# Changes to a minibinder against a TPR repeat protein

The target was a TPR repeat protein from Cytophagales.

Target sequence: MNSSRLNQLLKFLQEDPNDPFTIYALATEYKTHDASKSRMYFEKLLKDHPDYLPTYYHVAQLYMALGLKQQAEESFLKGIDLAKTQNNSLALRELQNAYNEFLFDDE

Starting binder: MISEKEAEERVREIFSELKDYLMISQATRLEDGSVRVAFLFEDKDGNMVFFGLIIYDLEGRPDFENLDTDEPETIPETIERLKKEQQ

A model of the two together, with the target as the first chain:
Amino acid sequence: MNSSRLNQLLKFLQEDPNDPFTIYALATEYKTHDASKSRMYFEKLLKDHPDYLPTYYHVAQLYMALGLKQQAEESFLKGIDLAKTQNNSLALRELQNAYNEFLFDDE
Amino acid sequence: MISEKEAEERVREIFSELKDYLMISQATRLEDGSVRVAFLFEDKDGNMVFFGLIIYDLEGRPDFENLDTDEPETIPETIERLKKEQQ
Repeated sequence: MNSSRLNQLLKFLQEDPNDPFTIYALATEYKTHDASKSRMYFEKLLKDHPDYLPTYYHVAQLYMALGLKQQAEESFLKGIDLAKTQNNSLALRELQNAYNEFLFDDE
Repeated sequence: MISEKEAEERVREIFSELKDYLMISQATRLEDGSVRVAFLFEDKDGNMVFFGLIIYDLEGRPDFENLDTDEPETIPETIERLKKEQQ
């Protein structure tokens, strides 16, 4: 975890507590260091910014790791629909690939 | 002075070789009239591998800040490092 990066992101959050870029960056920064905070920020994005496309790849993977298969599938499908609506072909391909892996996962 | 939209476009252009995993903030007009754009890169697994910002002053001059490392790094050096990490 990079403390200079974290401090700057926390300052941005103080400036605008509902900025989706800042919330996303904090969620990603905490992903390997504090899973509870990472989940909290990703779920804040789902609630407050459901059209923020980058969220869906991560939350689907998070829910898979927690064994929450229904929530993971809903997140993949919502992300796929959103990528189509936004004409984001890279995100669509990445979400579809991850969703296919999810469907064939033997966990 | 450049607009918020143009600041965002310039950051995308600067990092165009790395566009696939580039994410940028909406530009922020600061009280002194300068424009700040924050940005990050992720690797293939969704891990953040870079975070930085560019502030465009009133004359449109960029000031790049790399928040990933304690050592100064120019934009070309950052691009070359990130290209290697995209492998």

All structures and binding effects here were computed rather than measured, and may be mistaken.

## Glycine in place of Asp20, methionine in place of Ser25, leucine in place of Phe51, serine in place of Gly52

In the starting binder, the first baseline, loop residues Asp20 and Ser25 touched target Leu90 and Phe21, respectively. On strand 4, Phe51 lay against target Arg5, Leu9, Phe12 and Phe21, while Gly52 had no lasting contact.

For this variant, predicted binding deteriorated sharply, and the changes were dropped. Met25 added target Tyr24 and Tyr52, but Gly20 lost Leu90 and Leu51 lost Phe12. No single change could be blamed.

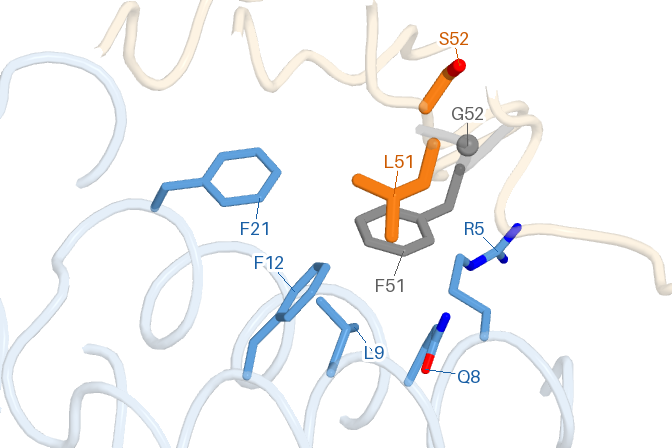
Leucine in place of Phe51 and serine in place of Gly52 (old side chain gray, new orange), with target Arg5, Leu9, Phe12 and Phe21 in blue. Here and below, any dashes link polar atoms that lie close in one sampled model; a bond that most other predictions lack is treated as absent in the text.

## Valine in place of Asp20, tryptophan in place of Phe39

Asp20 rested on target Leu90, and Phe39, on strand 3, only grazed target Phe21. With these changes, predicted affinity stayed about where it was, so the baseline stood. Val20 lost Leu90 and Trp39 gained nothing, suggesting that the Leu90 contact was dispensable or offset by shifts elsewhere.

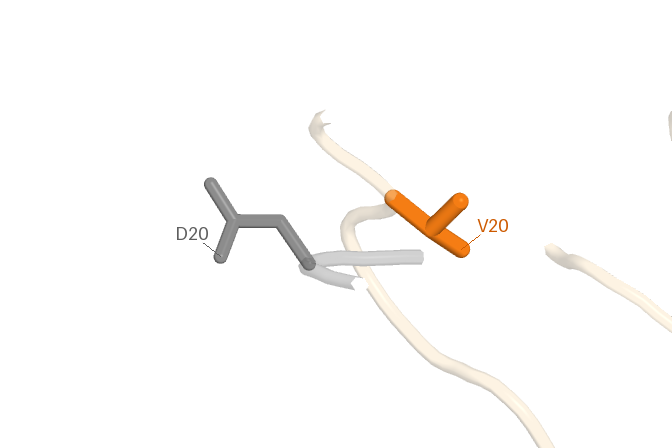
Valine in place of Asp20, with the old binder laid onto the new pose.

## Aspartate in place of Met23, glutamine in place of Met48

Met23, on strand 1, covered target Tyr24, Tyr52 and Pro54; loop residue Met48 lay against target Arg5, Ala25 and Thr28. The predicted direction for binding was downward. Asp23 touched only target Phe21, while Gln48 hydrogen-bonded to Arg5, Thr28 and the Ala25 backbone. Polar groups may have been poor substitutes for nonpolar packing.

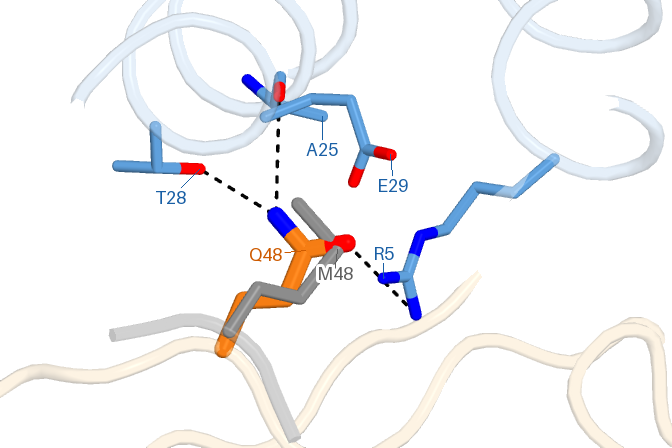
Glutamine in place of Met48, with target Arg5, Ala25 and Thr28.

## Glutamate in place of Met23 and Lys44, leucine in place of Ser25, tyrosine in place of Leu40

Leu40, on strand 3, sat against target Phe21 and Ala25. Met23 and Ser25 touched the target's aromatic residues, and loop residue Lys44 had no steady partner. By the model's reckoning, this variant bound far more weakly than the baseline. It could not be placed reliably on the target, so contacts offered no explanation.

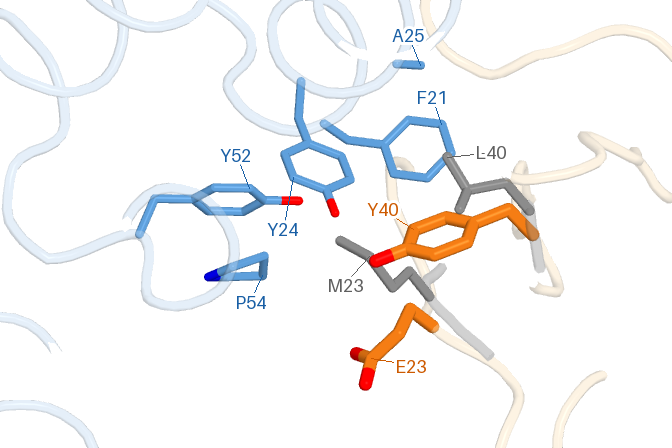
Glutamate in place of Met23 and tyrosine in place of Leu40, laid onto the earlier pose, with target Phe21, Tyr24 and Ala25.

## Lysine in place of Arg36, glutamate in place of Leu40

Arg36, on strand 3, leaned on target Phe12 and formed a salt bridge with target Glu15; Leu40 met target Phe21 and Ala25. For predicted binding, the pair was highly detrimental. Lys36 held neither partner, and Glu40 kept only Phe21. Both the lost bridge and a charge against nonpolar surface could have contributed.

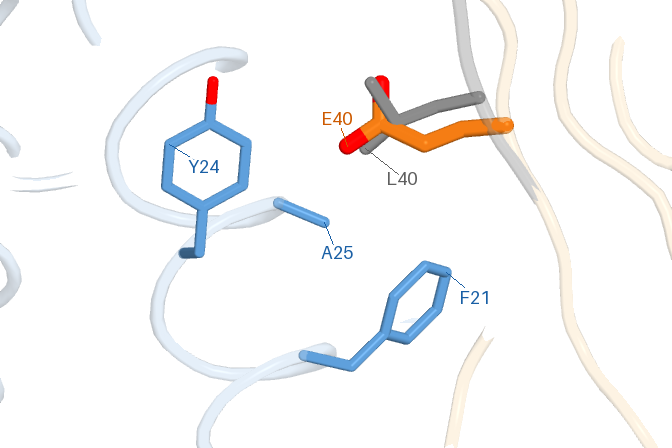
Glutamate in place of Leu40, with target Phe21, Tyr24 and Ala25.

## Histidine in place of Asn47

Loop residue Asn47 hydrogen-bonded to target Lys31. The prediction flagged this variant as probably indistinguishable from the baseline, and it was not kept. His47 made no lasting contact, so that bond apparently contributed little.

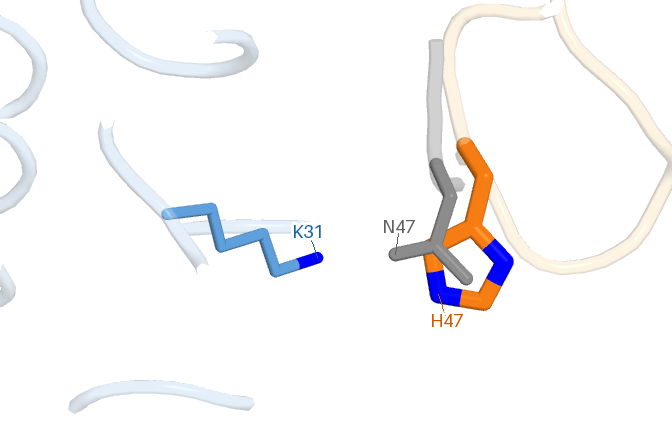
Histidine in place of Asn47, with target Lys31.

## Tyrosine in place of Ile24, leucine in place of Glu42

Ile24, on strand 1, brushed target Phe21; Glu42, on strand 3, lay against target Tyr24 and hydrogen-bonded to it. For this variant, modelled binding deteriorated. The new tyrosine reached target Pro54, but binder Met23 lost target Tyr24 and Tyr52. Leu42 kept the packing without the hydrogen bond, one plausible cost.

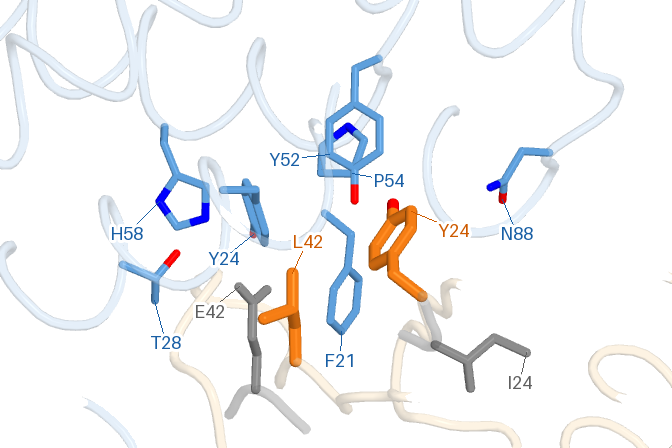
Tyrosine in place of Ile24 and leucine in place of Glu42, with target Phe21, Tyr24 and Pro54.

## Lysine in place of Tyr21, tyrosine in place of Arg36, glutamine in place of Met48, serine in place of Leu67

In the binder's loops, Tyr21 hydrogen-bonded to target Glu94, and Leu67 touched target Gln8 while its backbone bonded to Asn2. Arg36 held target Phe12 and Glu15, and Met48 target Arg5, Ala25 and Thr28.

With these changes, predicted affinity fell steeply. Lys21 formed a salt bridge with Glu94 and Gln48 made hydrogen bonds, but Tyr36 and Ser67 scarcely reached the target. The polar gains apparently did not cover the losses.

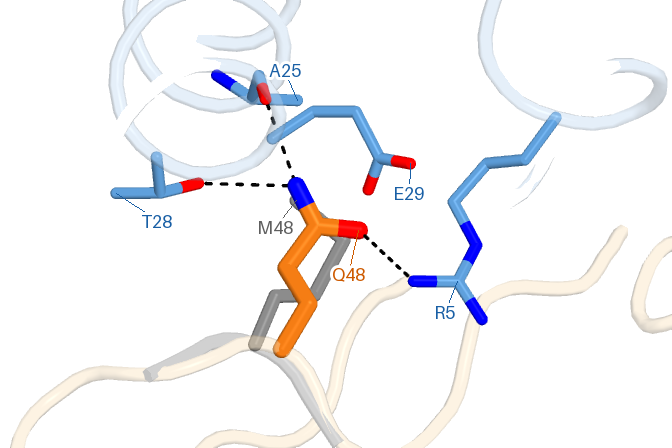
Glutamine in place of Met48, with target Arg5, Ala25 and Thr28.

## Glutamate in place of Tyr21, tyrosine in place of Met23 and Leu67, alanine in place of Phe51

Tyr21 bonded to target Glu94, Met23 lay around target Tyr24, and Leu67 met target Asn2 and Gln8. Phe51 spanned target Arg5, Leu9, Phe12 and Phe21.

Computed binding moved downward. Both new tyrosines found packing partners, but Ala51 retained only Arg5, and Glu21 sat near the like charge of Glu94. An underfilled interface and repulsion were both possible causes.

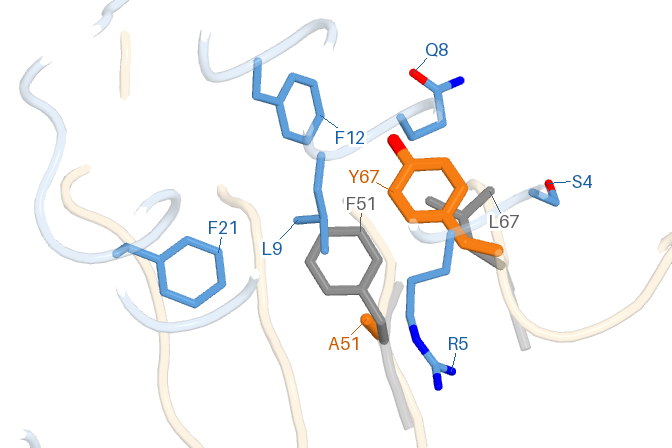
Tyrosine in place of Leu67 and alanine in place of Phe51, with target Arg5, Gln8, Leu9 and Phe12.

## Tyrosine in place of Arg36, glycine in place of Leu40, valine in place of Glu42, serine in place of Gly46

Together, the strand 3 residues engaged target Phe12, Glu15, Phe21, Tyr24 and Ala25; loop residue Gly46 skimmed target Thr28, Lys31 and His58. The model rated this variant a weaker binder than the baseline. Tyr36 hydrogen-bonded to Glu15 and the Ser46 backbone to His58, but Gly40 and Val42 lost nearly all contact, which probably outweighed those bonds.

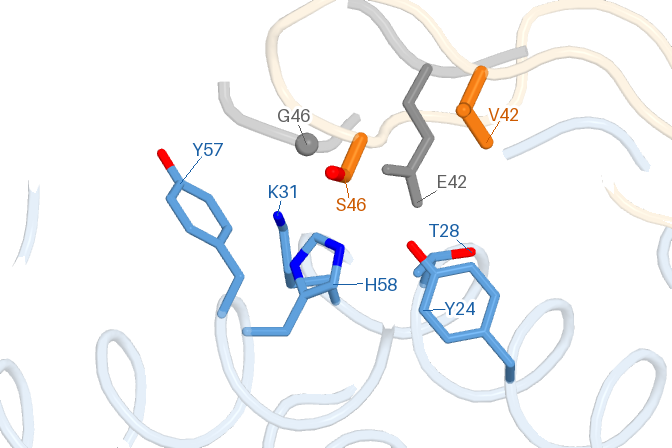
Serine in place of Gly46 and valine in place of Glu42, with target Tyr24, Lys31 and His58.

## Arginine in place of Met23 and Lys84, glutamine in place of Ser25, isoleucine in place of Met48

Met23 touched target Tyr24, Tyr52 and Pro54, Ser25 target Phe21, and Met48 target Arg5, Ala25 and Thr28. Lys84, on helix 2, had no steady partner.

For predicted binding, the set was roughly neutral and was not kept. Arg23 retained Tyr24 and Pro54, Gln25 added target Phe12 and Asp19, and Ile48 kept methionine's partners. Largely preserved packing may explain the tolerance.

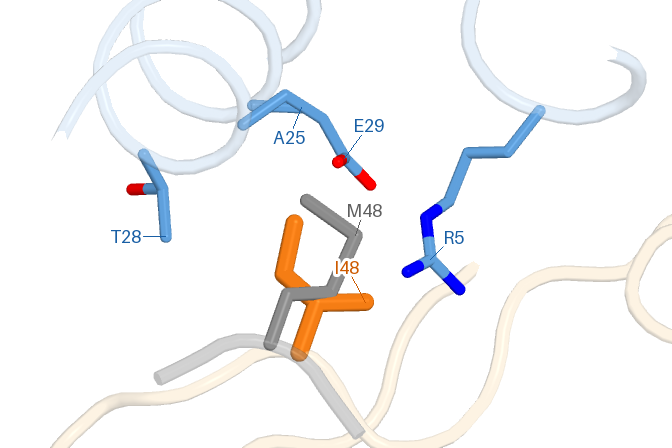
Isoleucine in place of Met48, with target Arg5, Ala25 and Thr28.

## Asparagine in place of Leu22, leucine in place of Phe51

Leu22, on strand 1, made no lasting contact; Phe51 met target Arg5, Leu9, Phe12 and Phe21. The prediction flagged this variant as probably tighter, and it became the baseline.

Leu51 gave up Phe12, and Asn22 found no partner. Binder Ile24 settled onto target Phe21 and Pro54, and binder Gln26 bonded to target Asp19, while binder Asp20 and Met23 lost contacts. This rearrangement may have helped, but neither change was tested alone.

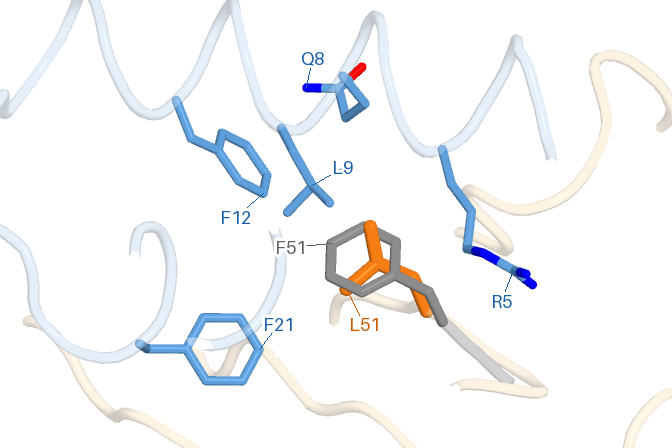
Leucine in place of Phe51, with target Arg5, Leu9, Phe12 and Phe21.

## Glutamate in place of Asp68

Loop residue Asp68 formed a salt bridge with target Arg5 and a backbone hydrogen bond with target Asn2. For this variant, predicted binding persisted about unchanged, and aspartate stayed. Glu68 kept the bridge and moved the backbone bond to target Ser4, suggesting that either acid could serve.

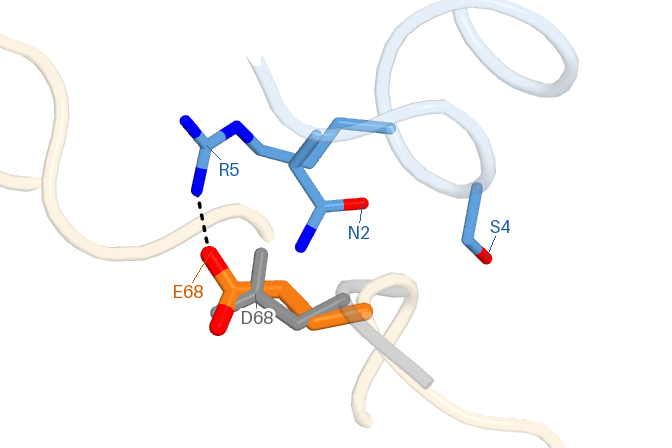
Glutamate in place of Asp68, with target Asn2, Ser4 and Arg5.

## Isoleucine in place of Met48

Met48 lay against target Arg5, Ala25 and Thr28, its backbone bonded to Arg5. With isoleucine, predicted affinity rose, and the change joined the baseline. The contacts were the same and did not explain the gain; a stiffer, branched side chain may have lost less freedom on binding.

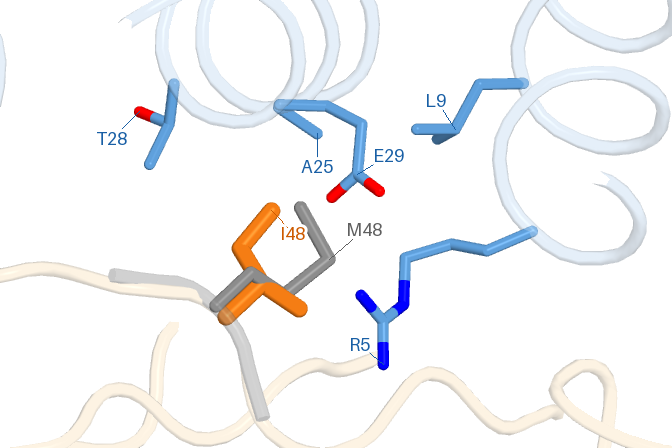
Isoleucine in place of Met48, with target Arg5, Leu9, Ala25 and Thr28.

## Tyrosine in place of Leu40, serine in place of Leu67

Leu40 touched target Phe21 and Ala25; Leu67 now covered target Gln8 and Phe12, its backbone bonded to target Ser4. The predicted direction for binding was steeply downward. No reliable complex emerged, so crowding by Tyr40 and lost packing at Ser67 remained guesses.

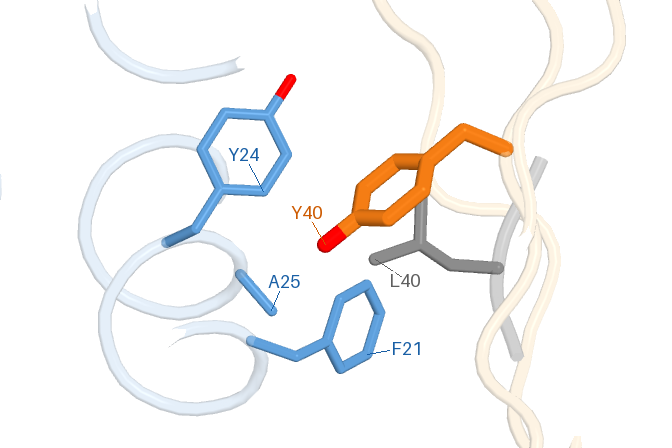
Tyrosine in place of Leu40, with target Phe21, Tyr24 and Ala25.

## Asparagine in place of Asp45 and Phe50, alanine in place of Val49, serine in place of Asp68

The backbone of loop residue Asp45 bonded to target Lys31. Val49 and Phe50, on strand 4, grazed target Arg5, the salt-bridge partner of Asp68. By the model's reckoning, this variant was weaker than the baseline. Asn45 kept its bond, but Ser68 offered Arg5 only an uncharged hydrogen-bonding group. The lost charge or a disturbed strand 4 could have been responsible.

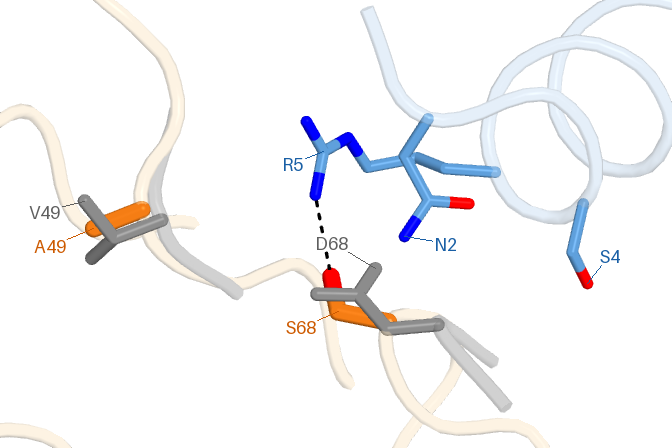
Serine in place of Asp68 and alanine in place of Val49, with target Asn2, Ser4 and Arg5.

## Leucine in place of Asn22, lysine in place of Met23, valine in place of Ala38, aspartate in place of Asn47

In this baseline, Asn22 and Met23 had no steady partners, Ala38 on strand 3 touched target Phe21, and Asn47 only brushed target Lys31. For predicted binding, the set was beneficial, and it was kept.

Lys23 lay on target Tyr24 and Pro54, which binder Ile24 vacated. Val38 spanned target Phe12 and Phe21, and Asp47 formed a salt bridge with Lys31. Fuller packing and charge pairing may both have contributed.

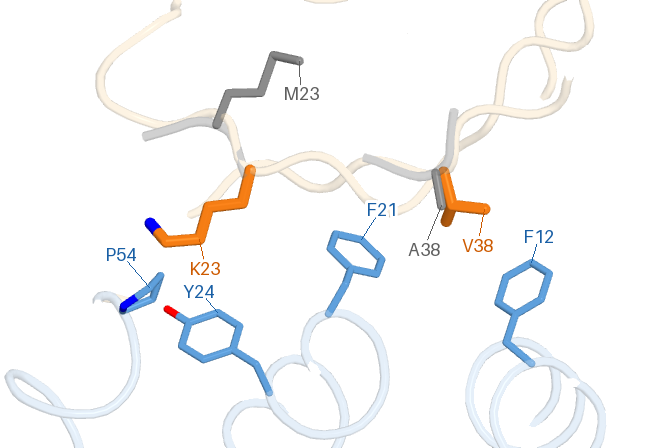
Valine in place of Ala38 and lysine in place of Met23, with target Phe12, Phe21, Tyr24 and Pro54.

## The resulting design and the target's preferences

The best design, predicted to bind far better than the start, carried Lys23, Val38, Asp47, Ile48 and Leu51, with position 22 back to leucine.

Final binder: MISEKEAEERVREIFSELKDYLKISQATRLEDGSVRVVFLFEDKDGDIVFLGLIIYDLEGRPDFENLDTDEPETIPETIERLKKEQQ

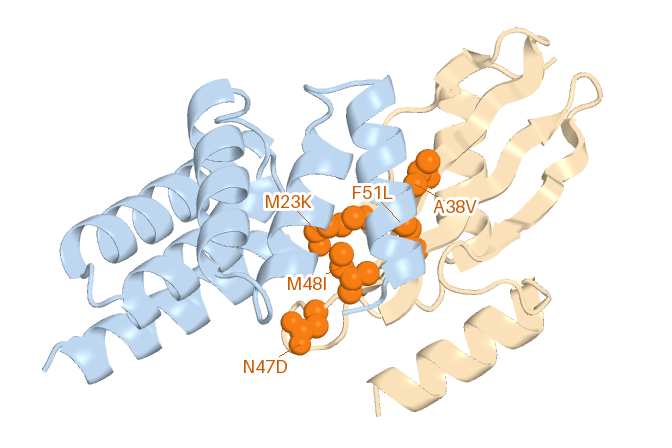
The final complex, with the target pale blue, the binder pale orange and side chains that differ from the start as orange spheres.

The predictions favored a core of medium-sized aliphatic side chains: binder Val38, Leu40, Ile48, Leu51 and Leu67 against the target's helical surface around Leu9, Phe12, Phe21 and Ala25. Position 23 accepted long side chains, including basic ones, over target Tyr24 and Pro54. Around this core, they favored complementary polar groups, with binder Arg36, Glu42 and an acid at 68 facing target Glu15, Tyr24 and Arg5, respectively, and possibly Asp47 facing target Lys31.

The changes to avoid were inferred from combined variants. Predicted binding fell whenever Leu40, Arg36, Glu42 or Leu67 was replaced, and in variants with an acid at 23, glutamine at 48, alanine at 51 or serine at 68. Overall, the predictions favored keeping nonpolar packing over trading it for extra hydrogen bonds.